The target is a bacterial stress-response A/B barrel domain-containing protein.

Target sequence: MFSHVVIFWTDPTNPKSADLLIEGAKKYLVPIPGVKMFHIGKMVGSHRPVVDQTYQVALNLVFENKQQQDDYQVHPLHVEFVEKVFKPNCKKVVVYDFA

Starting nanobody, numbered sequentially along the chain: ELQLVESGGGLVQAGGSLTVSCAASGRTSSIRFMGWSRQAPGKERELVAGISSRGYLYYADTVKGRFTISRDNAKNTLYLQMNSLKPEDTAMYYCAAYVRRRGGRVKEYWGQGTQVTVSG

The two are predicted to dock like this:
Amino acid sequence: MFSHVVIFWTDPTNPKSADLLIEGAKKYLVPIPGVKMFHIGKMVGSHRPVVDQTYQVALNLVFENKQQQDDYQVHPLHVEFVEKVFKPNCKKVVVYDFA
Amino acid sequence: ELQLVESGGGLVQAGGSLTVSCAASGRTSSIRFMGWSRQAPGKERELVAGISSRGYLYYADTVKGRFTISRDNAKNTLYLQMNSLKPEDTAMYYCAAYVRRRGGRVKEYWGQGTQVTVSG
């Protein structure tokens, strides 16, 4: 199993950016083969200091292996997501990959 | 330079079948994904089928069970067999190849397209 976690800081000047990001991720990324688990959602607030609450959207993907994650990154639908959804709606991204 | 040449388009009656081909030449060893995208007048281009360099397949829901993509690596040729064609499959069909560049960027190469027209 290979986990790919993406943390997005969306564009604060457009209040719809988080919704557009989520909609676009579902449209373009869900159909890509090799994804075992797909979960995307908005940041959930907490009073605990250890909980990072500075981002807006998180995406959690699980692949069968690293190879399928590599193939995912070059997939044409992933390219479209980056150009049409990510770039217009996000100002910062951080990725955590683990297996 | 990588070049893609499509062929096999034409007019076919609804319910019929057609195969389109895409011959790749030049620097083909760097291709990570090849596929077919289609564009009807007034609509956005959509990816309908593809195959990764490792053999993983993609099909759009609108064509699943009707279209079959295959590749002959010895000839660097991509095929799309289209069965049970519907008028809504009428479009210009473009072959595309996707190459990973330095820094993780993806470069796209496109053919000129071949017209598929489904009557009836």
């Amino acid at each position: 199993m290979f986990s790919h976690v993406v943390i997005f800081w969306t564009d604060p000047t457009n209040p719809k950016s988080a919704d557009l990001l989520i909609e676009g991720a579902k449209k373009y990324l869900v159909p890509i083969p090799g994804v075992k688990m797909f979960h995307i959602g908005k940041m959930v607030g907490s009073h605990r200091p250890v909980v990072d609450q500075t981002y807006q959207v998180a995406l959690n993907l699980v692949f069968e292996n690293k190879q399928q994650q590599d193939d995912y990154q070059v997939h044409p639908l992933h390219v479209e997501f980056v150009e049409k959804v990510f770039k217009p709606n996000c100002k910062k991204v951080v990725v955590y990959d683990f297996a | 330079e990588l070049q893609l040449v499509e062929s096999g388009g034409g007019l076919v009656q609804a319910g019929g079948s057609l195969t389109v081909s895409c011959a790749a030449s030049g620097r083909t060893s760097s291709i990570r994904f090849m596929g077919w995208s289609r564009q009807a007048p007034g609509k956005e281009r959509e990816l309908v089928a593809g195959i990764s360099s490792r053999g993983y397949l993609y099909y759009a829901d609108t064509v699943k069970g009707r279209f079959t993509i295959s590749r002959d690596n010895a000839k660097n040729t991509l095929y799309l067999q289209m069965n049970s064609l519907k008028p809504e499959d009428t479009a210009m069909y473009y072959c595309a190849a996707y190459v990973r560049r330095r820094g993780g960027r993806v470069k796209e190469y496109w053919g000129q397209g071949t017209q598929v027209t489904v009557s009836g």

All structures and binding effects described here are computed predictions, with no experimental measurement behind them.

## S52N/R100P

What do S52N/R100P do, when binder S52 only grazes target D71, and binder R100 hydrogen-bonds to target Q73 and rests against V74?

The modelled interface improves greatly, and this mutant becomes the current lead. N52 hydrogen-bonds to D71, P100 keeps the V74 contact without the Q73 bond, and binder L47 gains contact with target L77. Asparagine's longer reach or proline's stiffening of CDR3 could be responsible.

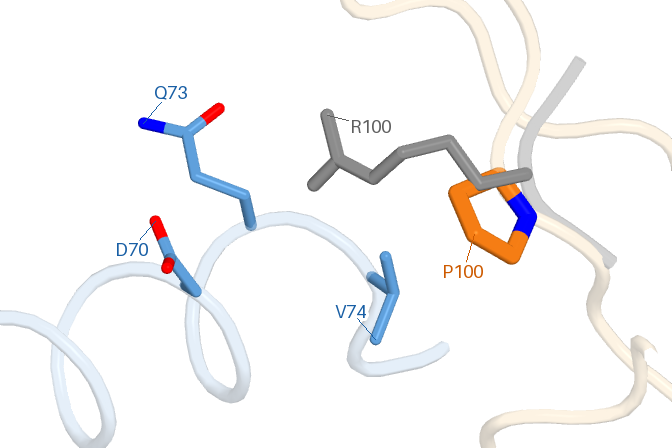
R100P near target D70, Q73 and V74, with the old side chain gray, the new one orange and target residues blue. In every panel, a dashed line is a polar contact in that particular model; the text counts only contacts that most of the models share.

## R54K/V106W/E108I

Binder R54 touches target Q67 and forms a salt bridge with D71, while binder V106 sits against target V74 and V79, the latter brushed by binder E108. How does R54K/V106W/E108I fare?

It ranks far lower than the current lead, and no reliable binding pose emerges. Tryptophan may be too bulky for the valine's place, but the three effects cannot be separated.

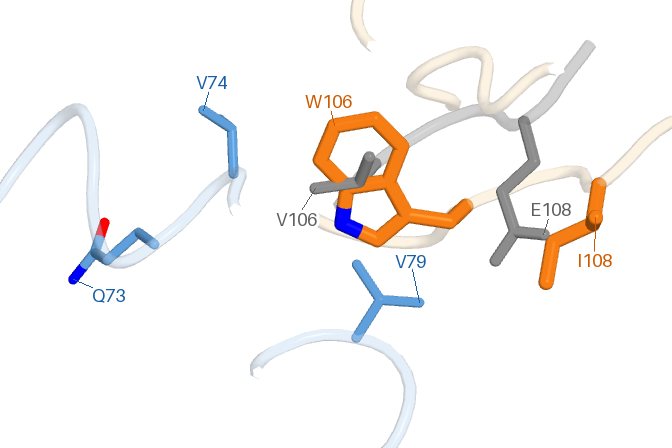
V106W/E108I beside target Q73, V74 and V79.

## R54Q/V106K

What about R54Q/V106K, which changes the arginine paired with target D71 and the valine against target V74 and V79?

The calculation strongly disfavors it and cannot place the binder with confidence. Removing a salt bridge and putting a charge on a nonpolar patch are both plausible costs.

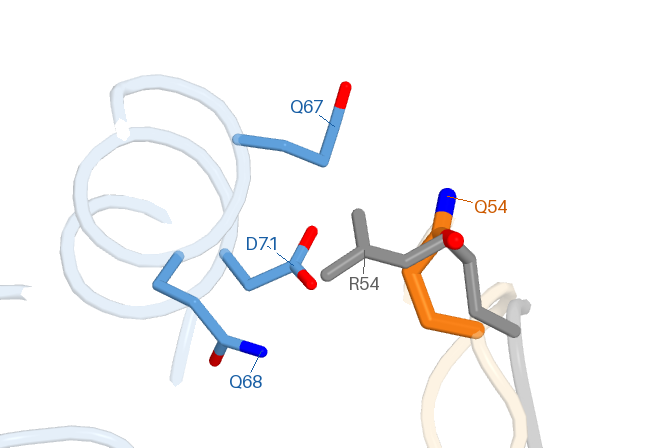
R54Q laid onto the earlier design's pose, near target Q67, Q68 and D71.

## Y56D

In the current lead, Y56 of CDR2 hydrogen-bonds to target Q68. What follows from Y56D?

The mutant ranks higher and becomes the current lead. The contacts do not explain why: D56 lies near the like charge of target D71, and binder L47 loses its contact with target L77.

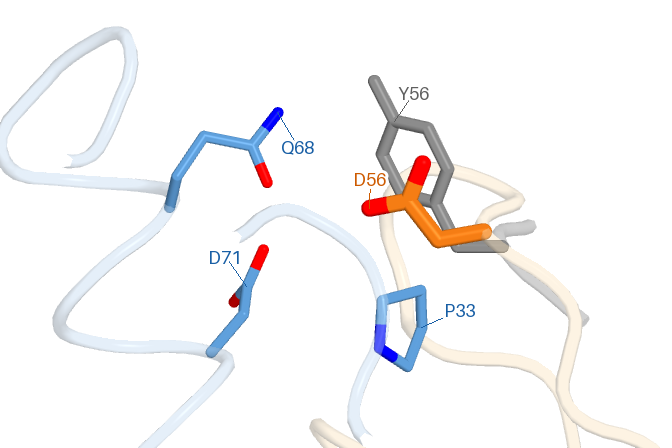
Y56D with target P33, Q68 and D71.

## V106F

What happens when V106F alone alters the CDR3 residue lying against target V74 and V79?

The modelled interface deteriorates sharply, leaving no dependable pose. Phenylalanine is also hydrophobic, so the site probably depends on valine's particular size and shape.

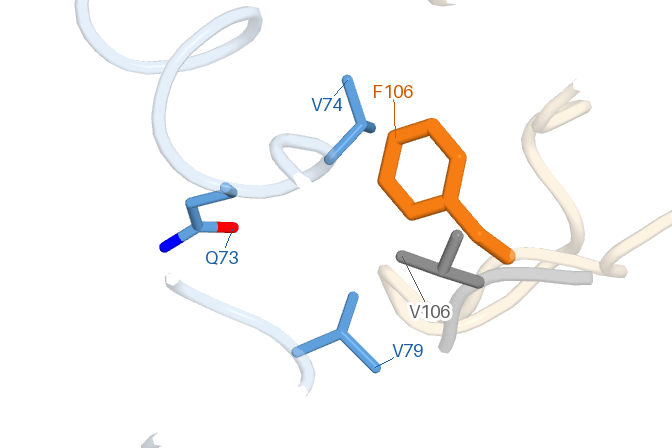
V106F laid onto the earlier design's pose, near target Q73, V74 and V79.

## R32V/Y98L

Binder R32 forms a salt bridge with target D71 and touches V74, and binder Y98 lies against target P76. How does R32V/Y98L compare?

It ranks far lower, with no trustworthy placement on the target. The loss of the charge pair, of the ring against proline, or of both may be the cause.

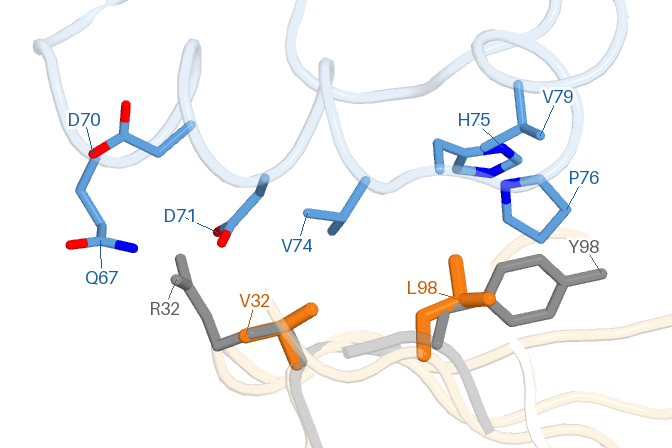
R32V/Y98L laid onto the earlier design's pose, near target D71, V74 and P76.

## R54Y/L57I/R101L

What comes of R54Y/L57I/R101L, given that binder R54 meets target Q67 and D71, binder L57 skims target P33, and binder R101 has no steady partner?

The ranking is essentially unchanged, so the current lead stays. Y54 lies against target Q67 and Q68, without the salt bridge. Binder N52 now presses against D71, binder S53 hydrogen-bonds to it, and binder D56 trades its closeness to D71 for contact with P33. These gains may offset the lost charge pair.

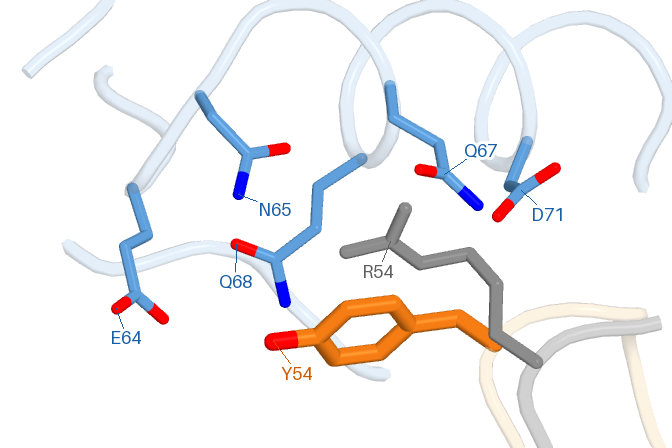
R54Y among target N65, Q67, Q68 and D71.

## R54Y/R101L

And R54Y/R101L, which replaces the same D71-bound and unengaged arginines but leaves binder L57 alone?

Again the mutant ranks about level with the current lead and is not kept. Y54 rests on target Q68, and the same changes appear at binder N52, S53 and D56. L57I therefore seems to matter little.

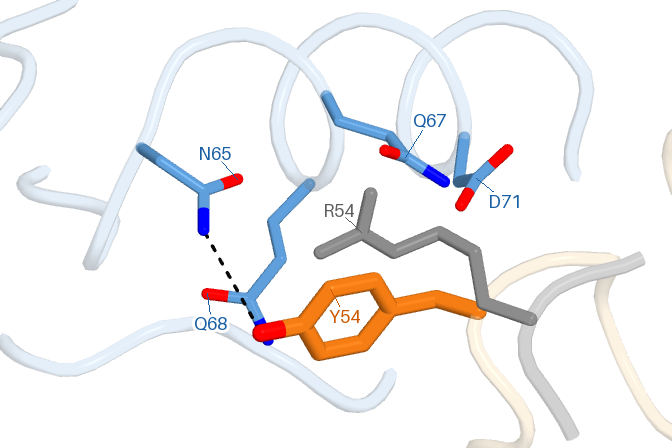
R54Y beside target N65, Q67, Q68 and D71.

## N52T/R54Y/V99T

In the current lead, N52 only brushes target D71, R54 engages target Q67 and D71, and V99 makes no lasting contact. What is the effect of N52T/R54Y/V99T?

The modelled interface improves, and all three substitutions pass into the current lead. T52 packs against D71 and hydrogen-bonds to it. Y54 spreads over target N65, Q67 and Q68, with a hydrogen bond to N65 and a backbone hydrogen bond to D71, while T99 grazes target V74.

Binder S53 also bonds to D71, and binder R32 and D56 reach target D70 and P33, respectively. D56 escapes the nearby like charge, while binder Y58 loses target H75. Since the earlier R54Y mutants rank level, the threonines may make the difference, perhaps with T52 settling CDR2 around D71, though neither is tested alone.

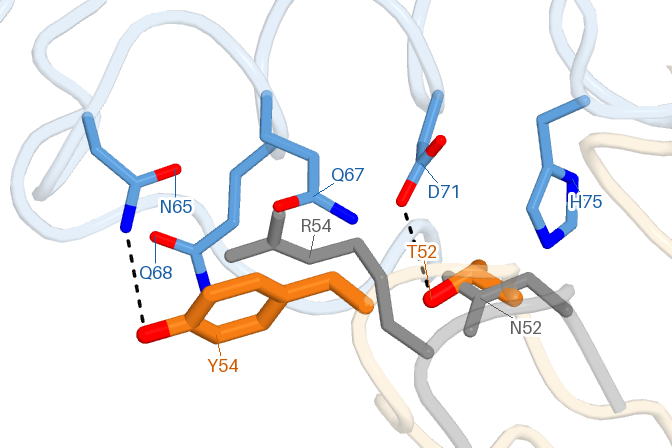
N52T/R54Y with target N65, Q67, Q68 and D71.

## Y54S/V106I/E108L

How does Y54S/V106I/E108L do, replacing the ring across target N65, Q67 and Q68, the valine on target V74 and V79, and the glutamate at the edge of V79?

It is heavily disfavored by the calculation, which finds no convincing pose. Serine cannot cover the surface that tyrosine does, and even isoleucine may fit poorly at 106, but the blame cannot be assigned.

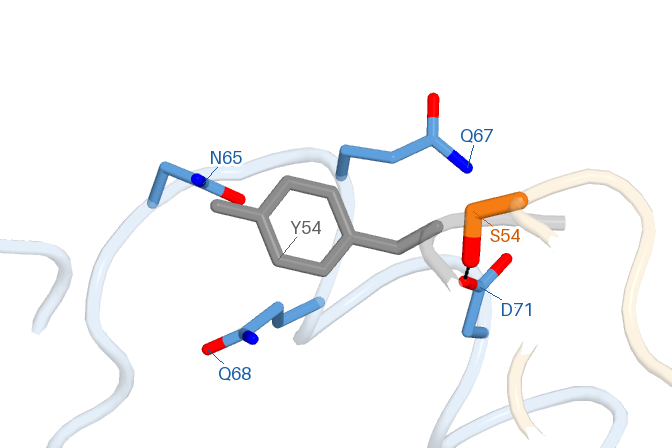
Y54S near target N65, Q67, Q68 and D71.

## D56F/P100R/V106P

Binder D56 touches target P33 and hydrogen-bonds to Q68. Binder P100 and V106 share target V74, with V106 also on V79. Where does D56F/P100R/V106P rank?

It ranks far lower, despite new contacts. F56 meets target P33, G34 and Q68, R100 adds a salt bridge to target D70 and a hydrogen bond to Q73, and P106 still touches both valines. However, binder T52 and Y54 lose their hydrogen bonds to target D71 and N65, respectively, and binder R32 leaves D70. The local gains may come at the expense of the CDR2 network.

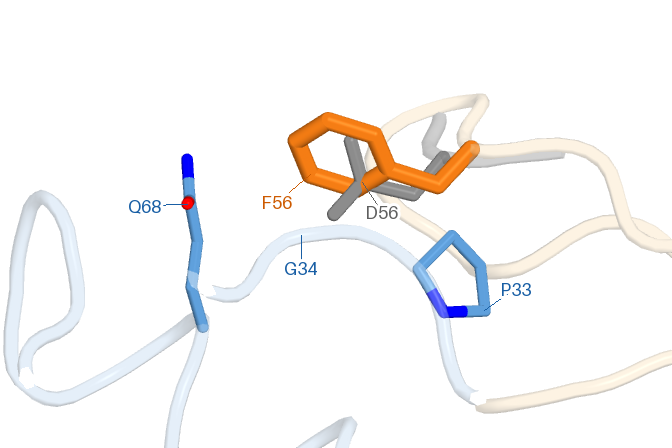
D56F beside target P33, G34 and Q68.

## Y54H/D56S/V106Y

What if Y54H/D56S/V106Y changes the tyrosine spanning target N65, Q67 and Q68, the aspartate on target P33 and Q68, and the valine on target V74 and V79?

The modelled interface deteriorates severely, and the binder's position becomes uncertain. V106Y is a reasonable suspect because it resembles V106F, although the CDR2 substitutions may contribute.

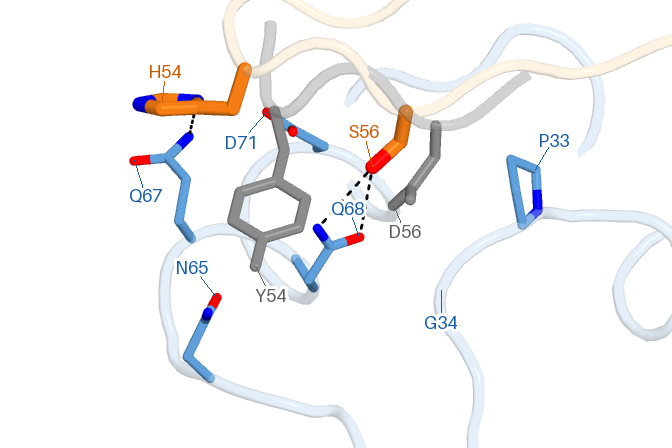
Y54H/D56S with target P33, N65, Q67, Q68 and D71.

## R32L

Binder R32, in CDR1, lies along target D70 and V74 and pairs its charge with D71. What does R32L do?

This single substitution is strongly disfavored by the calculation and yields no reliable pose. Leucine offers nonpolar surface but lacks arginine's reach and charge, which suggests that the salt bridge anchors the binder.

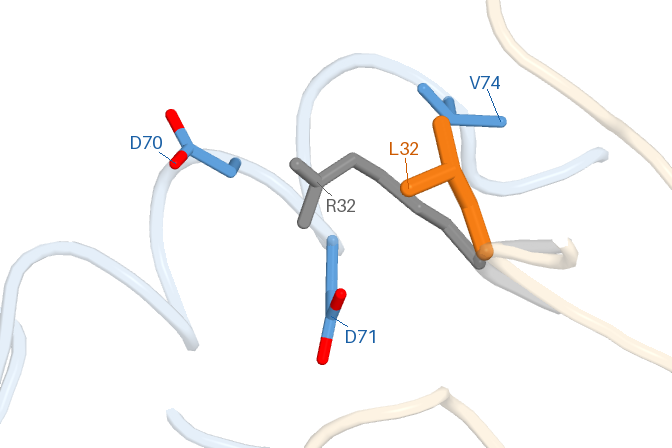
R32L laid onto the earlier design's pose, near target D70, D71 and V74.

## D56S/L57N/Y98V

Binder D56 contacts target P33 and Q68, binder L57 skims P33, and binder Y98 covers target P76 and V79. What results from D56S/L57N/Y98V?

The mutant ranks far lower and has no well-defined pose. Valine may leave a gap where the ring meets the target helix, though the other substitutions could also matter.

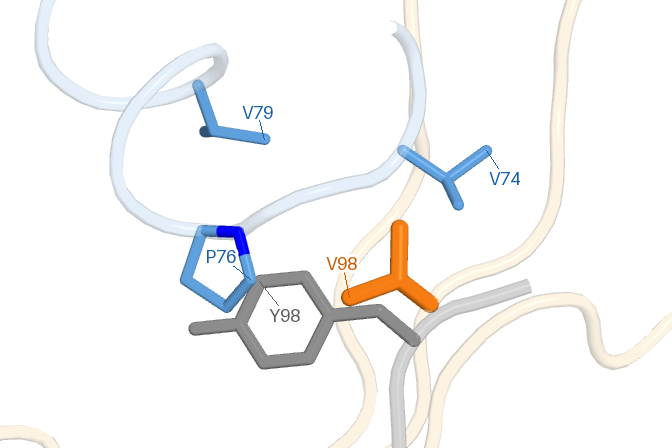
Y98V beside target V74, P76 and V79.

## R32Y/Y54D/L57D

How does the calculation treat R32Y/Y54D/L57D, which replaces two partners of target D71 and a leucine lightly touching target P33?

It disfavors the mutant by a wide margin and gives no credible complex. Removing a positive charge and adding two negative ones probably suits the acidic target pair D70 and D71 poorly.

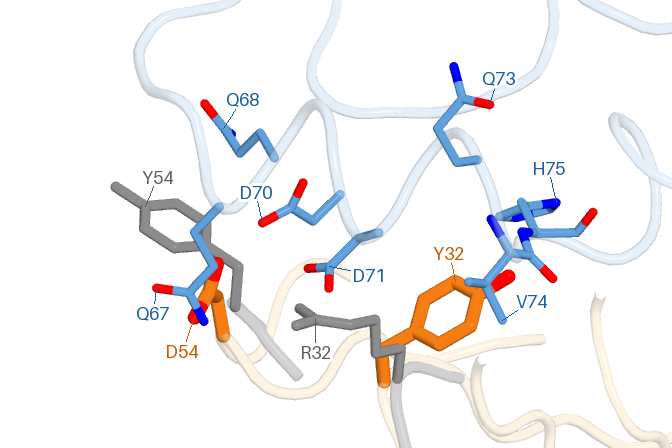
R32Y/Y54D laid onto the earlier design's pose, near target Q67, Q68, D70, D71 and V74.

## Y54T/Y58I/Y98L

Binder Y54 covers target N65, Q67 and Q68, binder Y58 meets target L77, and binder Y98 meets target P76 and V79. What happens with Y54T/Y58I/Y98L?

The modelled interface deteriorates greatly, with no pose that can be trusted. Smaller branched side chains probably cannot replace three broad rings at once, but each one's share is unknown.

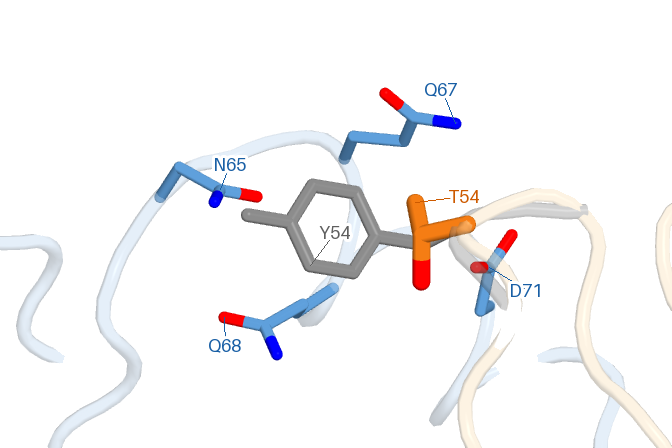
Y54T laid onto the earlier design's pose, near target N65, Q67, Q68 and D71.

## Y54H

What does Y54H do by itself, where the tyrosine bonds to target N65 and D71 and lies over Q67 and Q68?

The mutant ranks lower. H54 hydrogen-bonds to Q67 and D71 and still rests on Q67, but the N65 and Q68 contacts vanish, and binder R32 loses target D70. The smaller ring seems to cover too little of this polar surface.

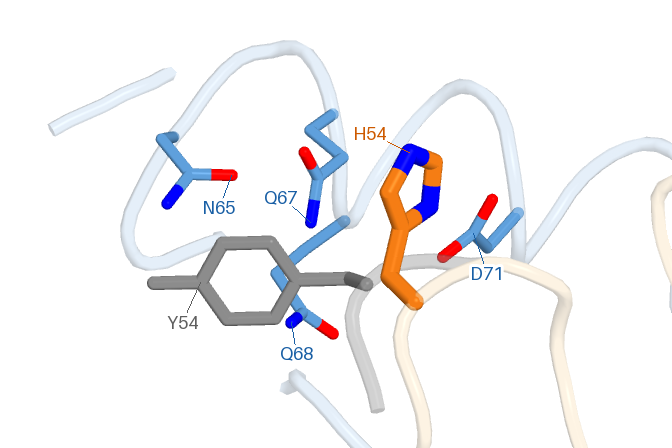
Y54H among target N65, Q67, Q68 and D71.

## Y98W

Binder Y98 sits against target P76 and V79. How does Y98W compare?

It is disfavored by the calculation. W98 keeps P76 but loses V79, which suggests that the larger ring fits this spot less well than tyrosine does.

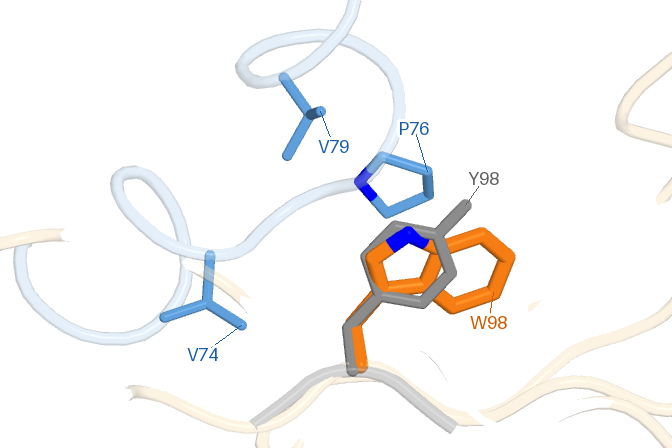
Y98W with target V74, P76 and V79.

## What the predictions favor

The best design overall is the N52T/R54Y/V99T mutant, which differs from the start by S52T/R54Y/Y56D/V99T/R100P. It ranks far higher than the starting nanobody, and its interface is predicted with confidence.

Final sequence: ELQLVESGGGLVQAGGSLTVSCAASGRTSSIRFMGWSRQAPGKERELVAGITSYGDLYYADTVKGRFTISRDNAKNTLYLQMNSLKPEDTAMYYCAAYTPRRGGRVKEYWGQGTQVTVSG

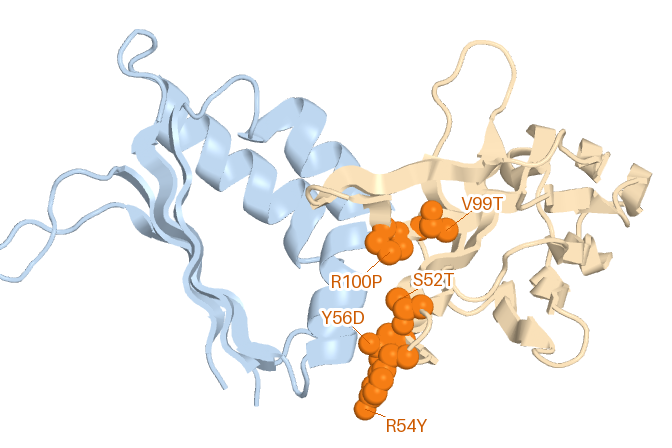
The whole final complex, with the target pale blue, the binder pale orange and side chains that differ from the start as orange spheres.

So what does this target want from a binder? The predictions favor surrounding target D71 with an arginine at binder position 32 and small hydrogen-bond donors at 52 and 53. With T52 and T99 present, they favor tyrosine at 54, spanning target N65, Q67 and Q68. Aspartate is preferred to tyrosine at 56, for reasons the contacts leave unclear.

The target's V74, H75, P76, L77 and V79 form a mostly nonpolar patch, met by binder F33, L47, Y58, Y98, P100 and V106. Single substitutions here support a tyrosine at 98 and a compact valine at 106.

The predictions argue against removing the charge at 32, shrinking the ring at 54, enlarging it at 98, or placing an aromatic residue at 106. They also caution against gaining contacts elsewhere while losing CDR2's hydrogen bonds.